The target is the beta subunit of bacterial 3-phenylpropionate/cinnamic acid dioxygenase.

Target sequence: MKELIVNQEKRVSPELHYEISQFLYYEIALLDEWRFRDWLELLSEDLSYTMRTIVNAQTRDRRKSIQPPTTWLFNDNKFQLERRIARLETGMAWAEEPPSRTRHLLTNLVITETDLPDQFHVQSNYLLYRSQKERDEVFYVGKRLDCVRRNPKTDSWLICKREITLDQAVLTFHNLSVLF

Starting nanobody, numbered sequentially along the chain: EVQLVESGGGLVQPGGSLRLSCAASGFTFRLFGMSWVRQAPGKGLEWIGRIYSEGNTEYNPSLKSLVTISRDNSKNTLYLQMNSLRAEDTATYYCARKGPGGIDTRPSDIDGLGYWGQGTTVTVSS

Modelled complex:
């Protein structure tokens, strides 16, 4: 069941909010520093990582009985994300081209308890700047619904779910070579 | 505000036992691992052990037979039991917790400990 936070889940304490926020800020810094293998270590083995968008349908059905088709920009488990990273690393080494420069901005965090005592929902807004080869700049904007889990055996946080909503039409985007 | 307050230190004779306590407040104690570290006069910091939120423990191998770490999540309290104390166990004993949002580090790596108590002094002397 994929859901945005839609009800009155109890907010975490301010101290726990700070803890989880600091973890997520560290996590996106790894992506901006191209430390992709370190980033993979923050993902649970049962991770679900999804991103959908609504592709413009070429129909103007007045009855609203036709939904626009949707596509998955991501529908990955941890293994599939590792394979994307392996591909990025191969391209970097072979072509000697730098990866895209990125800046992840994450804000408006709403962190709530779940029915599981070691697991928390985090809703956030993101703005992701991407630049490649000096002329190719794009911004991605939207929101994320994350599930983070405390690992009681290692004293760490893990991301066990990330649902990414893109607020922009996909038609102007090429292959996504960045992680959210 | 995260606060850690050690207690239970004092003078003890060689061969004796002592139980130190660490009262924790200002954070959700049950979610976090806790560590004990000591510092003998004129020496560097020495890691004693870590207890995880589920109760599993890891110890400095050189101290493993002498110490036991436990916790009571209902009282937000961390404990260090020390037995068969010797003069070289004279030190200031600290409880500590990993800094905010930090990455998992090896339990013996004290650089990641961001919250510390003021310490309690144990003197082993006849």
């Amino acid at each position: 069941m994929k859901e945005l936070i839609v009800n009155q889940e109890k907010r975490v304490s301010p101290e726990l909010h700070y803890e989880i926020s600091q973890f997520l800020y560290y996590e996106i810094a790894l992506l901006d520093e191209w430390r992709f293998r370190d980033w993979l270590e923050l993902l649970s083995e049962d991770l679900s990582y999804t991103m959908r968008t609504i592709v413009n349908a070429q129909t103007r059905d007045r009855r609203k009985s036709i939904q626009p088709p949707t596509t998955w920009l991501f529908n990955d488990n941890k293994f599939q994300l590792e394979r994307r990273i392996a591909r990025l690393e191969t391209g970097m080494a072979w072509a000697e081209e730098p990866p895209s420069r990125t800046r992840h901005l994450l804000t408006n965090l709403v962190i709530t308890e779940t029915d599981l005592p070691d697991q928390f929902h985090v809703q956030s807004n993101y703005l992701l700047y991407r630049s490649q080869k000096e002329r190719d700049e794009v911004f991605y904007v939207g929101k994320r619904l994350d599930c983070v889990r405390r690992n009681p055996k290692t004293d760490s946080w893990l991301i066990c779910k990330r649902e990414i909503t893109l607020d922009q039409a996909v038609l102007t985007f090429h292959n996504l070579s960045v992680l959210f | 505000e995260v606060q850690l307050v050690e207690s239970g230190g004092g003078l003890v004779q060689p061969g004796g036992s002592l139980r130190l306590s660490c009262a924790a407040s200002g954070f959700t104690f049950r979610l976090f691992g806790m560590s004990w570290v000591r510092q003998a006069p004129g020496k560097g910091l020495e890691w004693i052990g870590r207890i995880y939120s589920e109760g599993n423990t890891e110890y400095n191998p050189s101290l493993k037979s002498l110490v036991t770490i436990s916790r009571d999540n209902s009282k937000n309290t961390l404990y260090l039991q020390m037995n068969s104390l010797r003069a070289e166990d004279t030190a200031t004993y600290y409880c500590a917790r990993k800094g905010p949002g930090g990455i998992d580090t090896r339990p013996s790596d004290i650089d990641g400990l961001g919250y510390w108590g003021q310490g309690t002094t144990v003197t082993v002397s006849s």

All structures and binding outcomes described here come from calculation rather than experiment.

## Mutant 1: positions 32 and 99

Phe32→His + Gly99→Glu is strongly disfavored by the calculation, so the starting design stays. Phe32, in CDR1, lies against the target's Glu19 and Arg150, while Gly99, in CDR3, grazes the same glutamate. The mutant has no reliable predicted pose. An acid beside Glu19 may be repelled, but that effect cannot be separated from the loss of the phenyl ring.

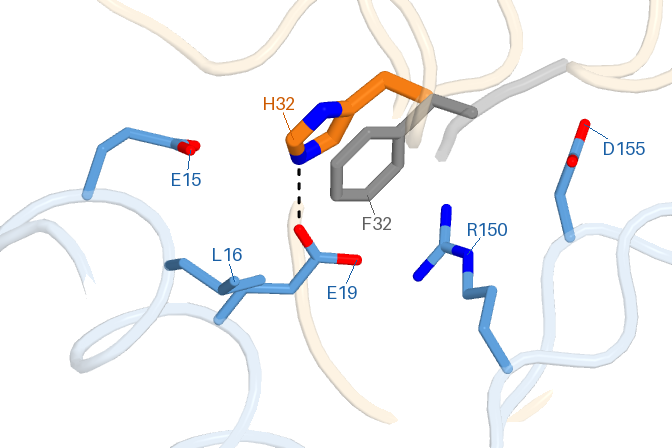
Phe32→His, with the old side chain in gray, the new one in orange and target residues, including Glu19 and Arg150, in blue. The close-ups each come from a single predicted structure, whose polar contacts are dashed; only those that persist from model to model count as bonds in the text.

## Mutant 2: positions 31 and 98

Leu31→Phe + Lys98→Gln underperforms the starting design in silico. Leu31 of CDR1 nestles among the target's Leu16, Asp118, Phe120 and Arg150, and Lys98 of CDR3 hydrogen-bonds to the backbone of target Asp155. No dependable pose emerges for the mutant. Crowding by the ring and loss of a positive charge are both plausible causes.

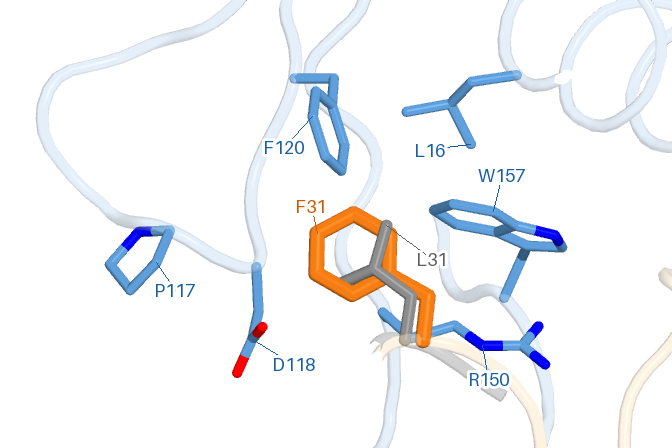
Leu31→Phe laid onto the earlier pose, among target Leu16, Asp118, Phe120 and Arg150.

## Mutant 3: positions 54 and 58

Glu54→Asp + Glu58→Asp outperforms the starting design in silico by a wide margin and becomes the best design so far. Both CDR2 substitutions shorten a side chain while keeping its charge. Residue 54 rests on target Pro152 before and after, and residue 58 makes no lasting contact in either form, so the contacts do not explain the gain.

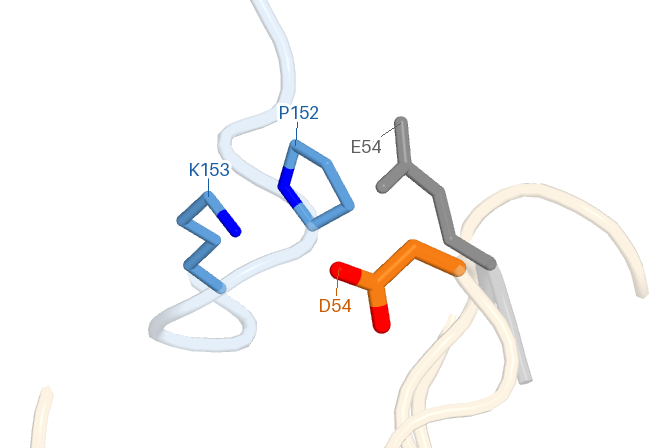
Glu54→Asp beside target Pro152 and Lys153.

## Mutant 4: positions 31 and 53

The calculation strongly disfavors Leu31→Tyr + Ser53→Phe relative to mutant 3. Leu31 occupies the pocket at target Leu16 and Phe120, whereas Ser53 of CDR2 only brushes target Pro152. The mutant cannot be placed with confidence, perhaps because one or both rings are too bulky.

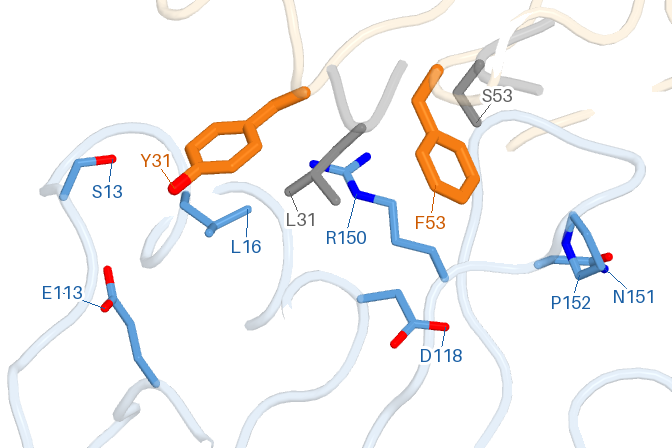
Leu31→Tyr + Ser53→Phe with target Leu16, Asp118, Arg150 and Pro152.

## Mutant 5: position 100

Pro100→Arg underperforms badly in silico. This CDR3 proline sits against Tyr18 and Gln22 on a target helix, and the arginine version yields no convincing pose. A compact, rigid residue probably shapes the loop against the helix in a way that a long, charged one cannot.

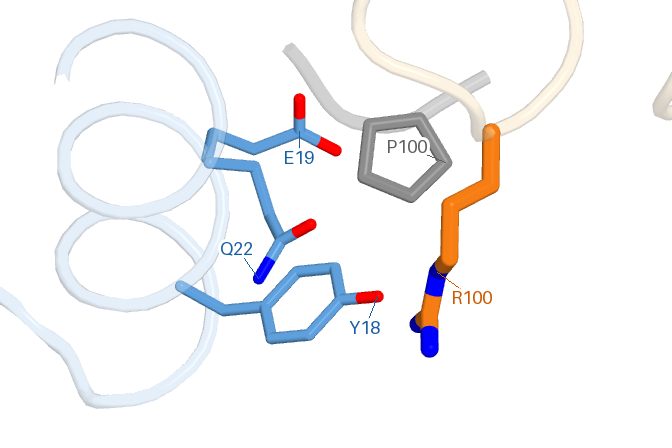
Pro100→Arg with target Tyr18, Glu19 and Gln22.

## Mutant 6: positions 102 and 104

Gly102→Val + Asp104→Ile, both in CDR3, is disfavored by the calculation. Residue 102 hardly meets the target in either form. Asp104 leans on target Thr154, while Ile104 makes a backbone hydrogen bond to it and touches target Asp155. Elsewhere the binder gains salt bridges, but its Tyr52 loses contact with Asp155. New contacts alone do not guarantee a better prediction.

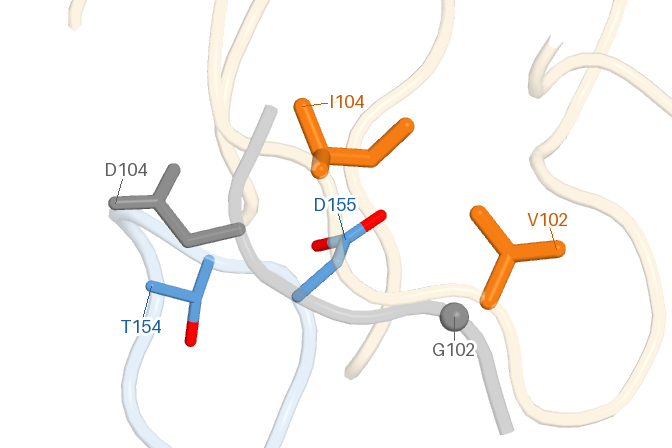
Gly102→Val + Asp104→Ile near target Thr154 and Asp155, with the old binder laid onto the new pose.

## Mutant 7: position 101

Gly101→Phe performs about level with mutant 3 in silico and is not kept. The CDR3 glycine hydrogen-bonds through its backbone to target Glu19, whereas phenylalanine lies against target Gln22. The new packing may roughly offset the lost bond.

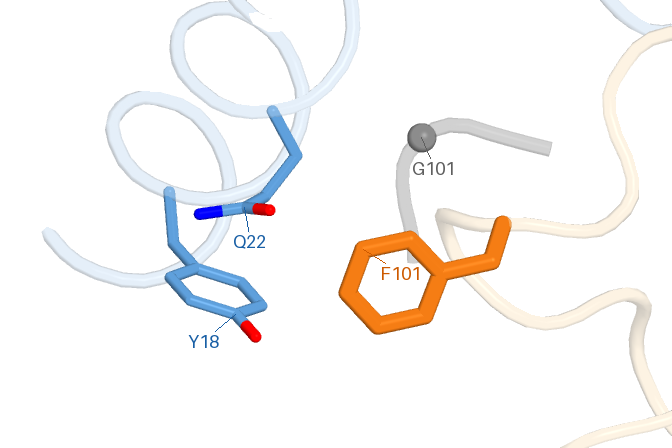
Gly101→Phe near target Tyr18 and Gln22, with the old binder laid onto the new pose.

## Mutant 8: position 30

Arg30→Phe is heavily disfavored by the calculation. Arg30, in CDR1, touches target Pro117, hydrogen-bonds to its backbone and forms a salt bridge with target Asp118. Phenylalanine retains only the packing, which suggests that arginine's polar interactions are what count here.

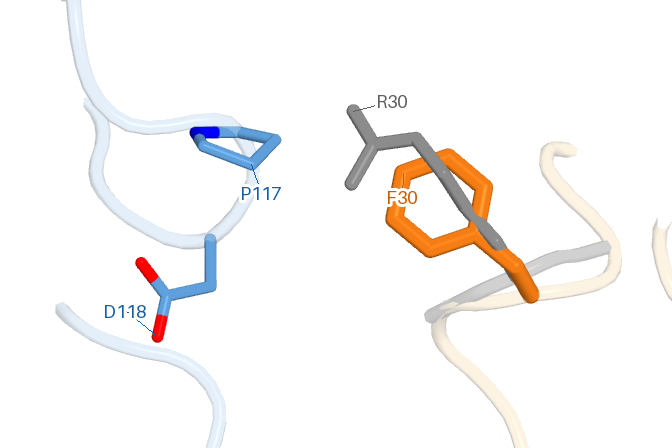
Arg30→Phe beside target Pro117 and Asp118.

## Mutant 9: positions 32 and 104

Phe32→Tyr + Asp104→Tyr underperforms in silico. Tyr32 trades packing against target Glu19 and Arg150 for a hydrogen bond to Glu19 and contact with target Asp155. Tyr104 only skims the target loop that Asp104 rested on. The pose shifts, and binder Arg97 loses its salt bridge to Glu19, so the new bond may come at the expense of the wider fit.

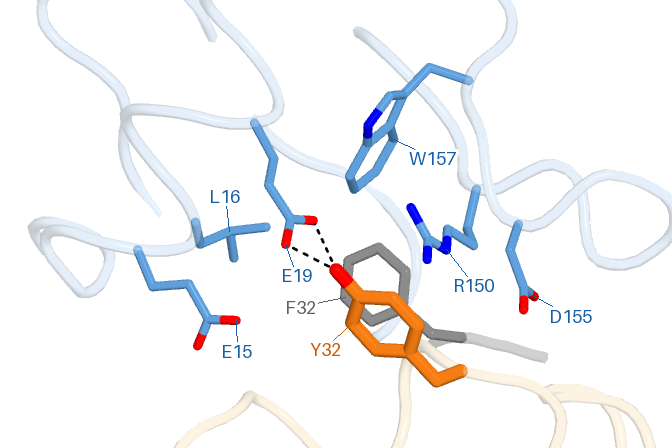
Phe32→Tyr among target Glu19, Arg150 and Asp155.

## Mutant 10: positions 32 and 33

With Phe32→Tyr + Gly33→His, the design underperforms severely in silico. The original CDR1 pair engages target Glu19, Arg150 and, through the backbone of Gly33, Asp155. The mutant docks differently, with Tyr32 hydrogen-bonding to target Asp38 and Glu41, and His33 to target Arg37 and Glu89. The move suggests that the original site cannot accommodate this pair.

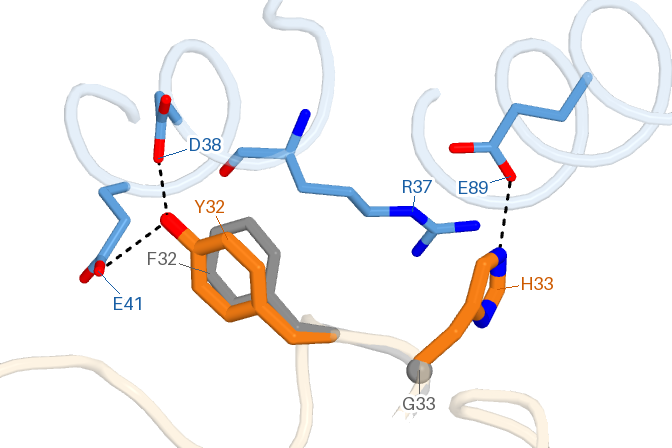
Phe32→Tyr + Gly33→His near target Arg37, Asp38, Glu41 and Glu89, with the old binder laid onto the new pose.

## Mutant 11: position 103

Ile103→Val is neither favored nor disfavored by the calculation, and isoleucine stays. Both branched, hydrophobic side chains reach from CDR3 to target Tyr26, so the extra carbon of isoleucine seems to contribute little.

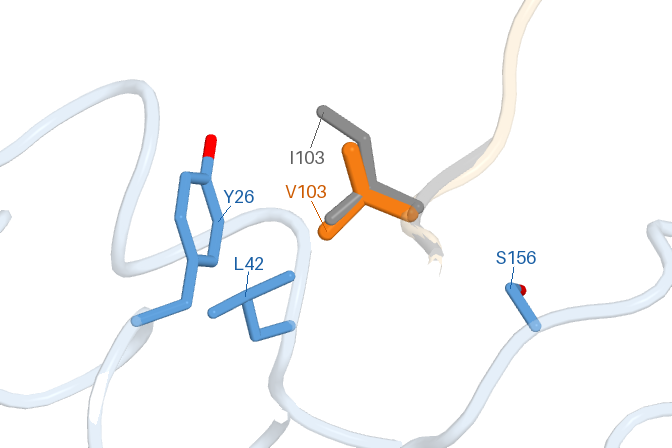
Ile103→Val with target Tyr26, Leu42 and Ser156.

## Mutant 12: an acid at position 31

Leu31→Asp greatly underperforms mutant 3 in silico. Leucine's fit against target Leu16 and Phe120 gives way to an uncertain pose. Aspartate would put a negative charge into a partly hydrophobic pocket beside target Asp118, probably incurring both desolvation and repulsion.

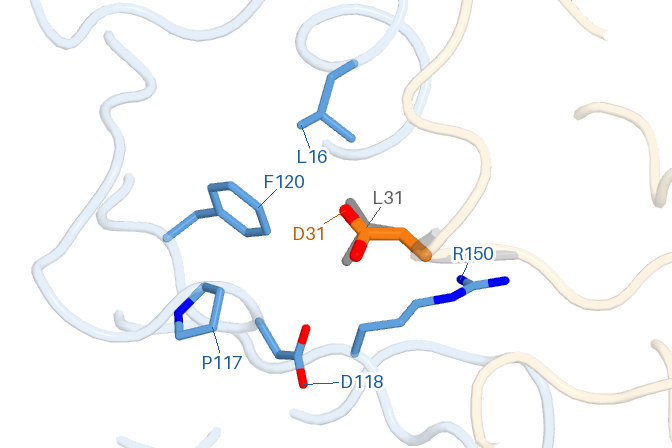
Leu31→Asp laid onto the earlier pose, among target Leu16, Asp118 and Phe120.

## Mutant 13: valine at position 31

The calculation also disfavors Leu31→Val, though less sharply. Valine keeps the contact with target Phe120 and the backbone hydrogen bond to target Arg150. It reaches target Trp157 but no longer packs against Leu16, Asp118 or Arg150, and neighboring contacts rearrange. Hydrophobicity alone appears insufficient, and leucine's length and shape probably matter too.

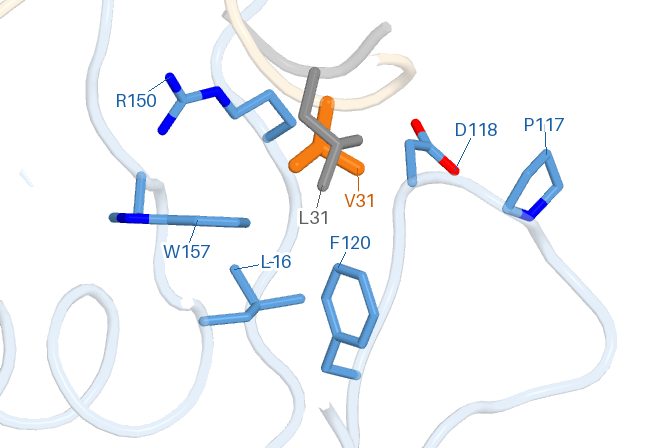
Leu31→Val among target Leu16, Phe120, Arg150 and Trp157.

## Mutant 14: small polar residues at 32 and 33

Phe32→Thr + Gly33→Ser is strongly disfavored by the calculation. The original pair contacts target Glu19, Arg150 and Asp155, but the mutant finds no well-defined pose. Threonine may be too small to replace the ring, although serine could share the responsibility.

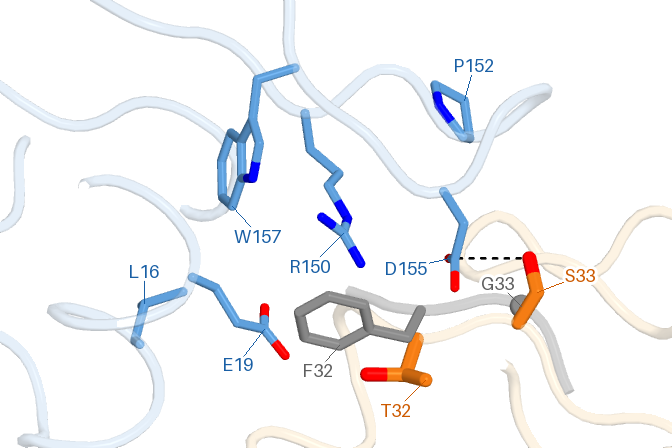
Phe32→Thr + Gly33→Ser with target Glu19, Arg150 and Asp155.

## Mutant 15: positions 32 and 103

In silico, Phe32→Tyr + Ile103→Pro underperforms by a large margin. Tyr32 hydrogen-bonds to target Glu19 but leaves Arg150, while Pro103 keeps target Tyr26 and adds Phe23. The binder's Tyr52 and Pro100 lose contact with target Asp155 and Tyr18, respectively. Either the added hydroxyl or a stiffer CDR3 could be at fault.

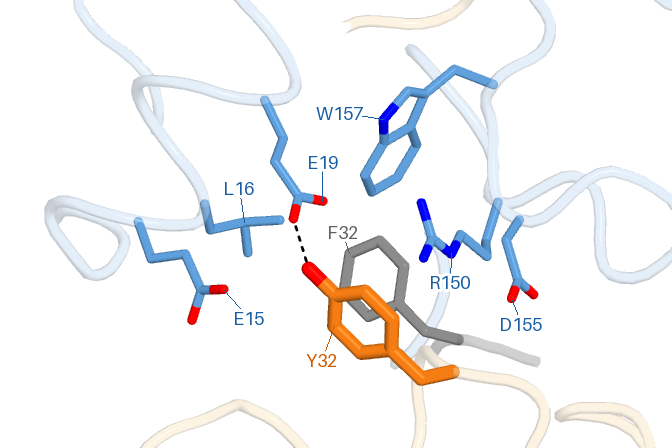
Phe32→Tyr with target Glu19, Arg150 and Trp157.

## Mutant 16: position 33

Gly33→Asn outperforms mutant 3 in silico and is carried forward as the best design so far. Asparagine preserves the backbone hydrogen bond to target Asp155, packs against that residue and adds a hydrogen bond to the backbone of target Pro152. Binder Lys98 gains a salt bridge to target Glu19, although binder Tyr52 and Pro100 lose some packing. A small amide seems well matched to this polar target loop.

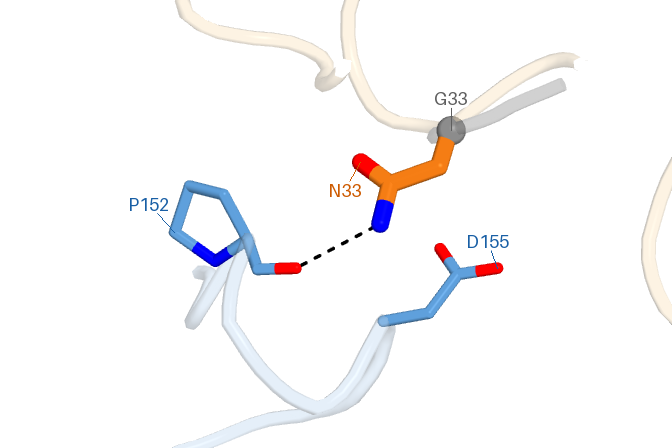
Gly33→Asn beside target Pro152 and Asp155.

## Mutant 17: positions 30 and 103

Against mutant 16, Arg30→Leu + Ile103→Tyr is heavily disfavored by the calculation. Arg30 bonds to the backbone of target Pro117, and Ile103 rests on target Tyr26, but the mutant has no trustworthy pose. Losing arginine's hydrogen-bonding group would fit the result for Arg30→Phe, though tyrosine's bulk may also matter.

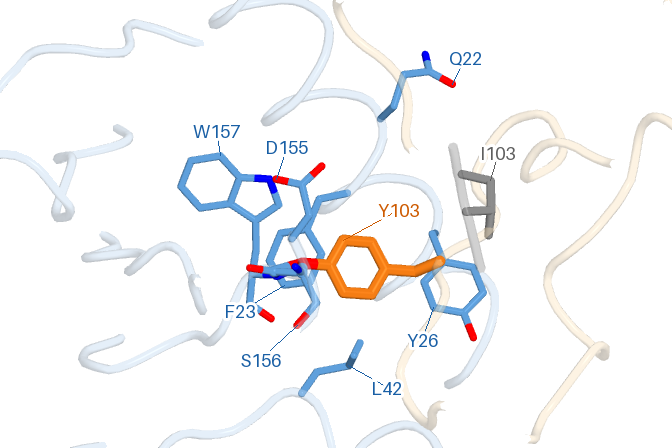
Ile103→Tyr with target Gln22, Phe23 and Tyr26.

## Mutant 18: positions 53 and 102

Ser53→Val + Gly102→Val is favored by the calculation over mutant 16, and both substitutions are kept. Val53 settles against target Arg150 and Pro152, which serine only brushed. Val102 makes no lasting contact, where glycine grazed target Glu19. Binder Asn33 rearranges its hydrogen bonds to reach target Arg150, Thr154 and Asp155. Better packing at position 53 is a plausible cause, but neither substitution is tested alone.

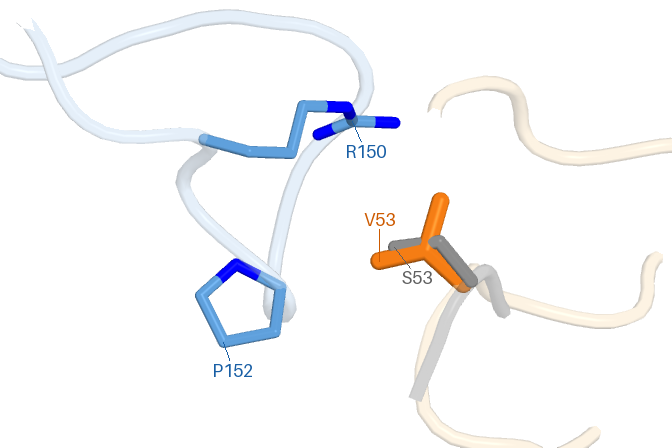
Ser53→Val beside target Arg150 and Pro152.

## What the target wants from a binder

Mutant 18 is the best design overall and far outperforms the start in silico, with a confidently predicted interface. It carries Gly33→Asn + Ser53→Val + Glu54→Asp + Glu58→Asp + Gly102→Val.

Final sequence: EVQLVESGGGLVQPGGSLRLSCAASGFTFRLFNMSWVRQAPGKGLEWIGRIYVDGNTDYNPSLKSLVTISRDNSKNTLYLQMNSLRAEDTATYYCARKGPGVIDTRPSDIDGLGYWGQGTTVTVSS

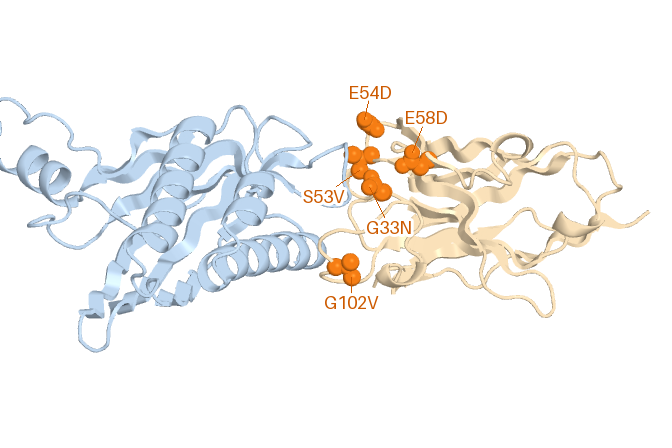
The final complex, with the target in pale blue, the binder in pale orange and the side chains that differ from the start as orange spheres.

In CDR1, the predictions favor arginine at 30 to bond near target Pro117, leucine at 31 to fit against target Leu16 and Phe120, and asparagine at 33 to engage the target's Arg150 to Asp155 segment. They also favor keeping Phe32, although it is only ever replaced alongside another substitution.

In CDR2, the favored design sets Tyr52, a compact Val53 and a short, acidic Asp54 against that same segment. The evidence for Val53 and Asp54 is shared with their respective partners, Val102 and Asp58. Basic binder residues meet the target's acids: Arg50 pairs with Asp155, Arg97 with Glu15 and Glu19, and Lys98 with Glu19. In CDR3, the predictions prefer proline to arginine at 100, tolerate phenylalanine at 101, and accept isoleucine or valine at 103 against target Tyr26.

The calculations argue against shortening or charging residue 31 and against removing the polar tip of Arg30. With less certainty, because the substitutions come in pairs, they also discourage aromatic rings at 31 and bulky replacements for Asp104.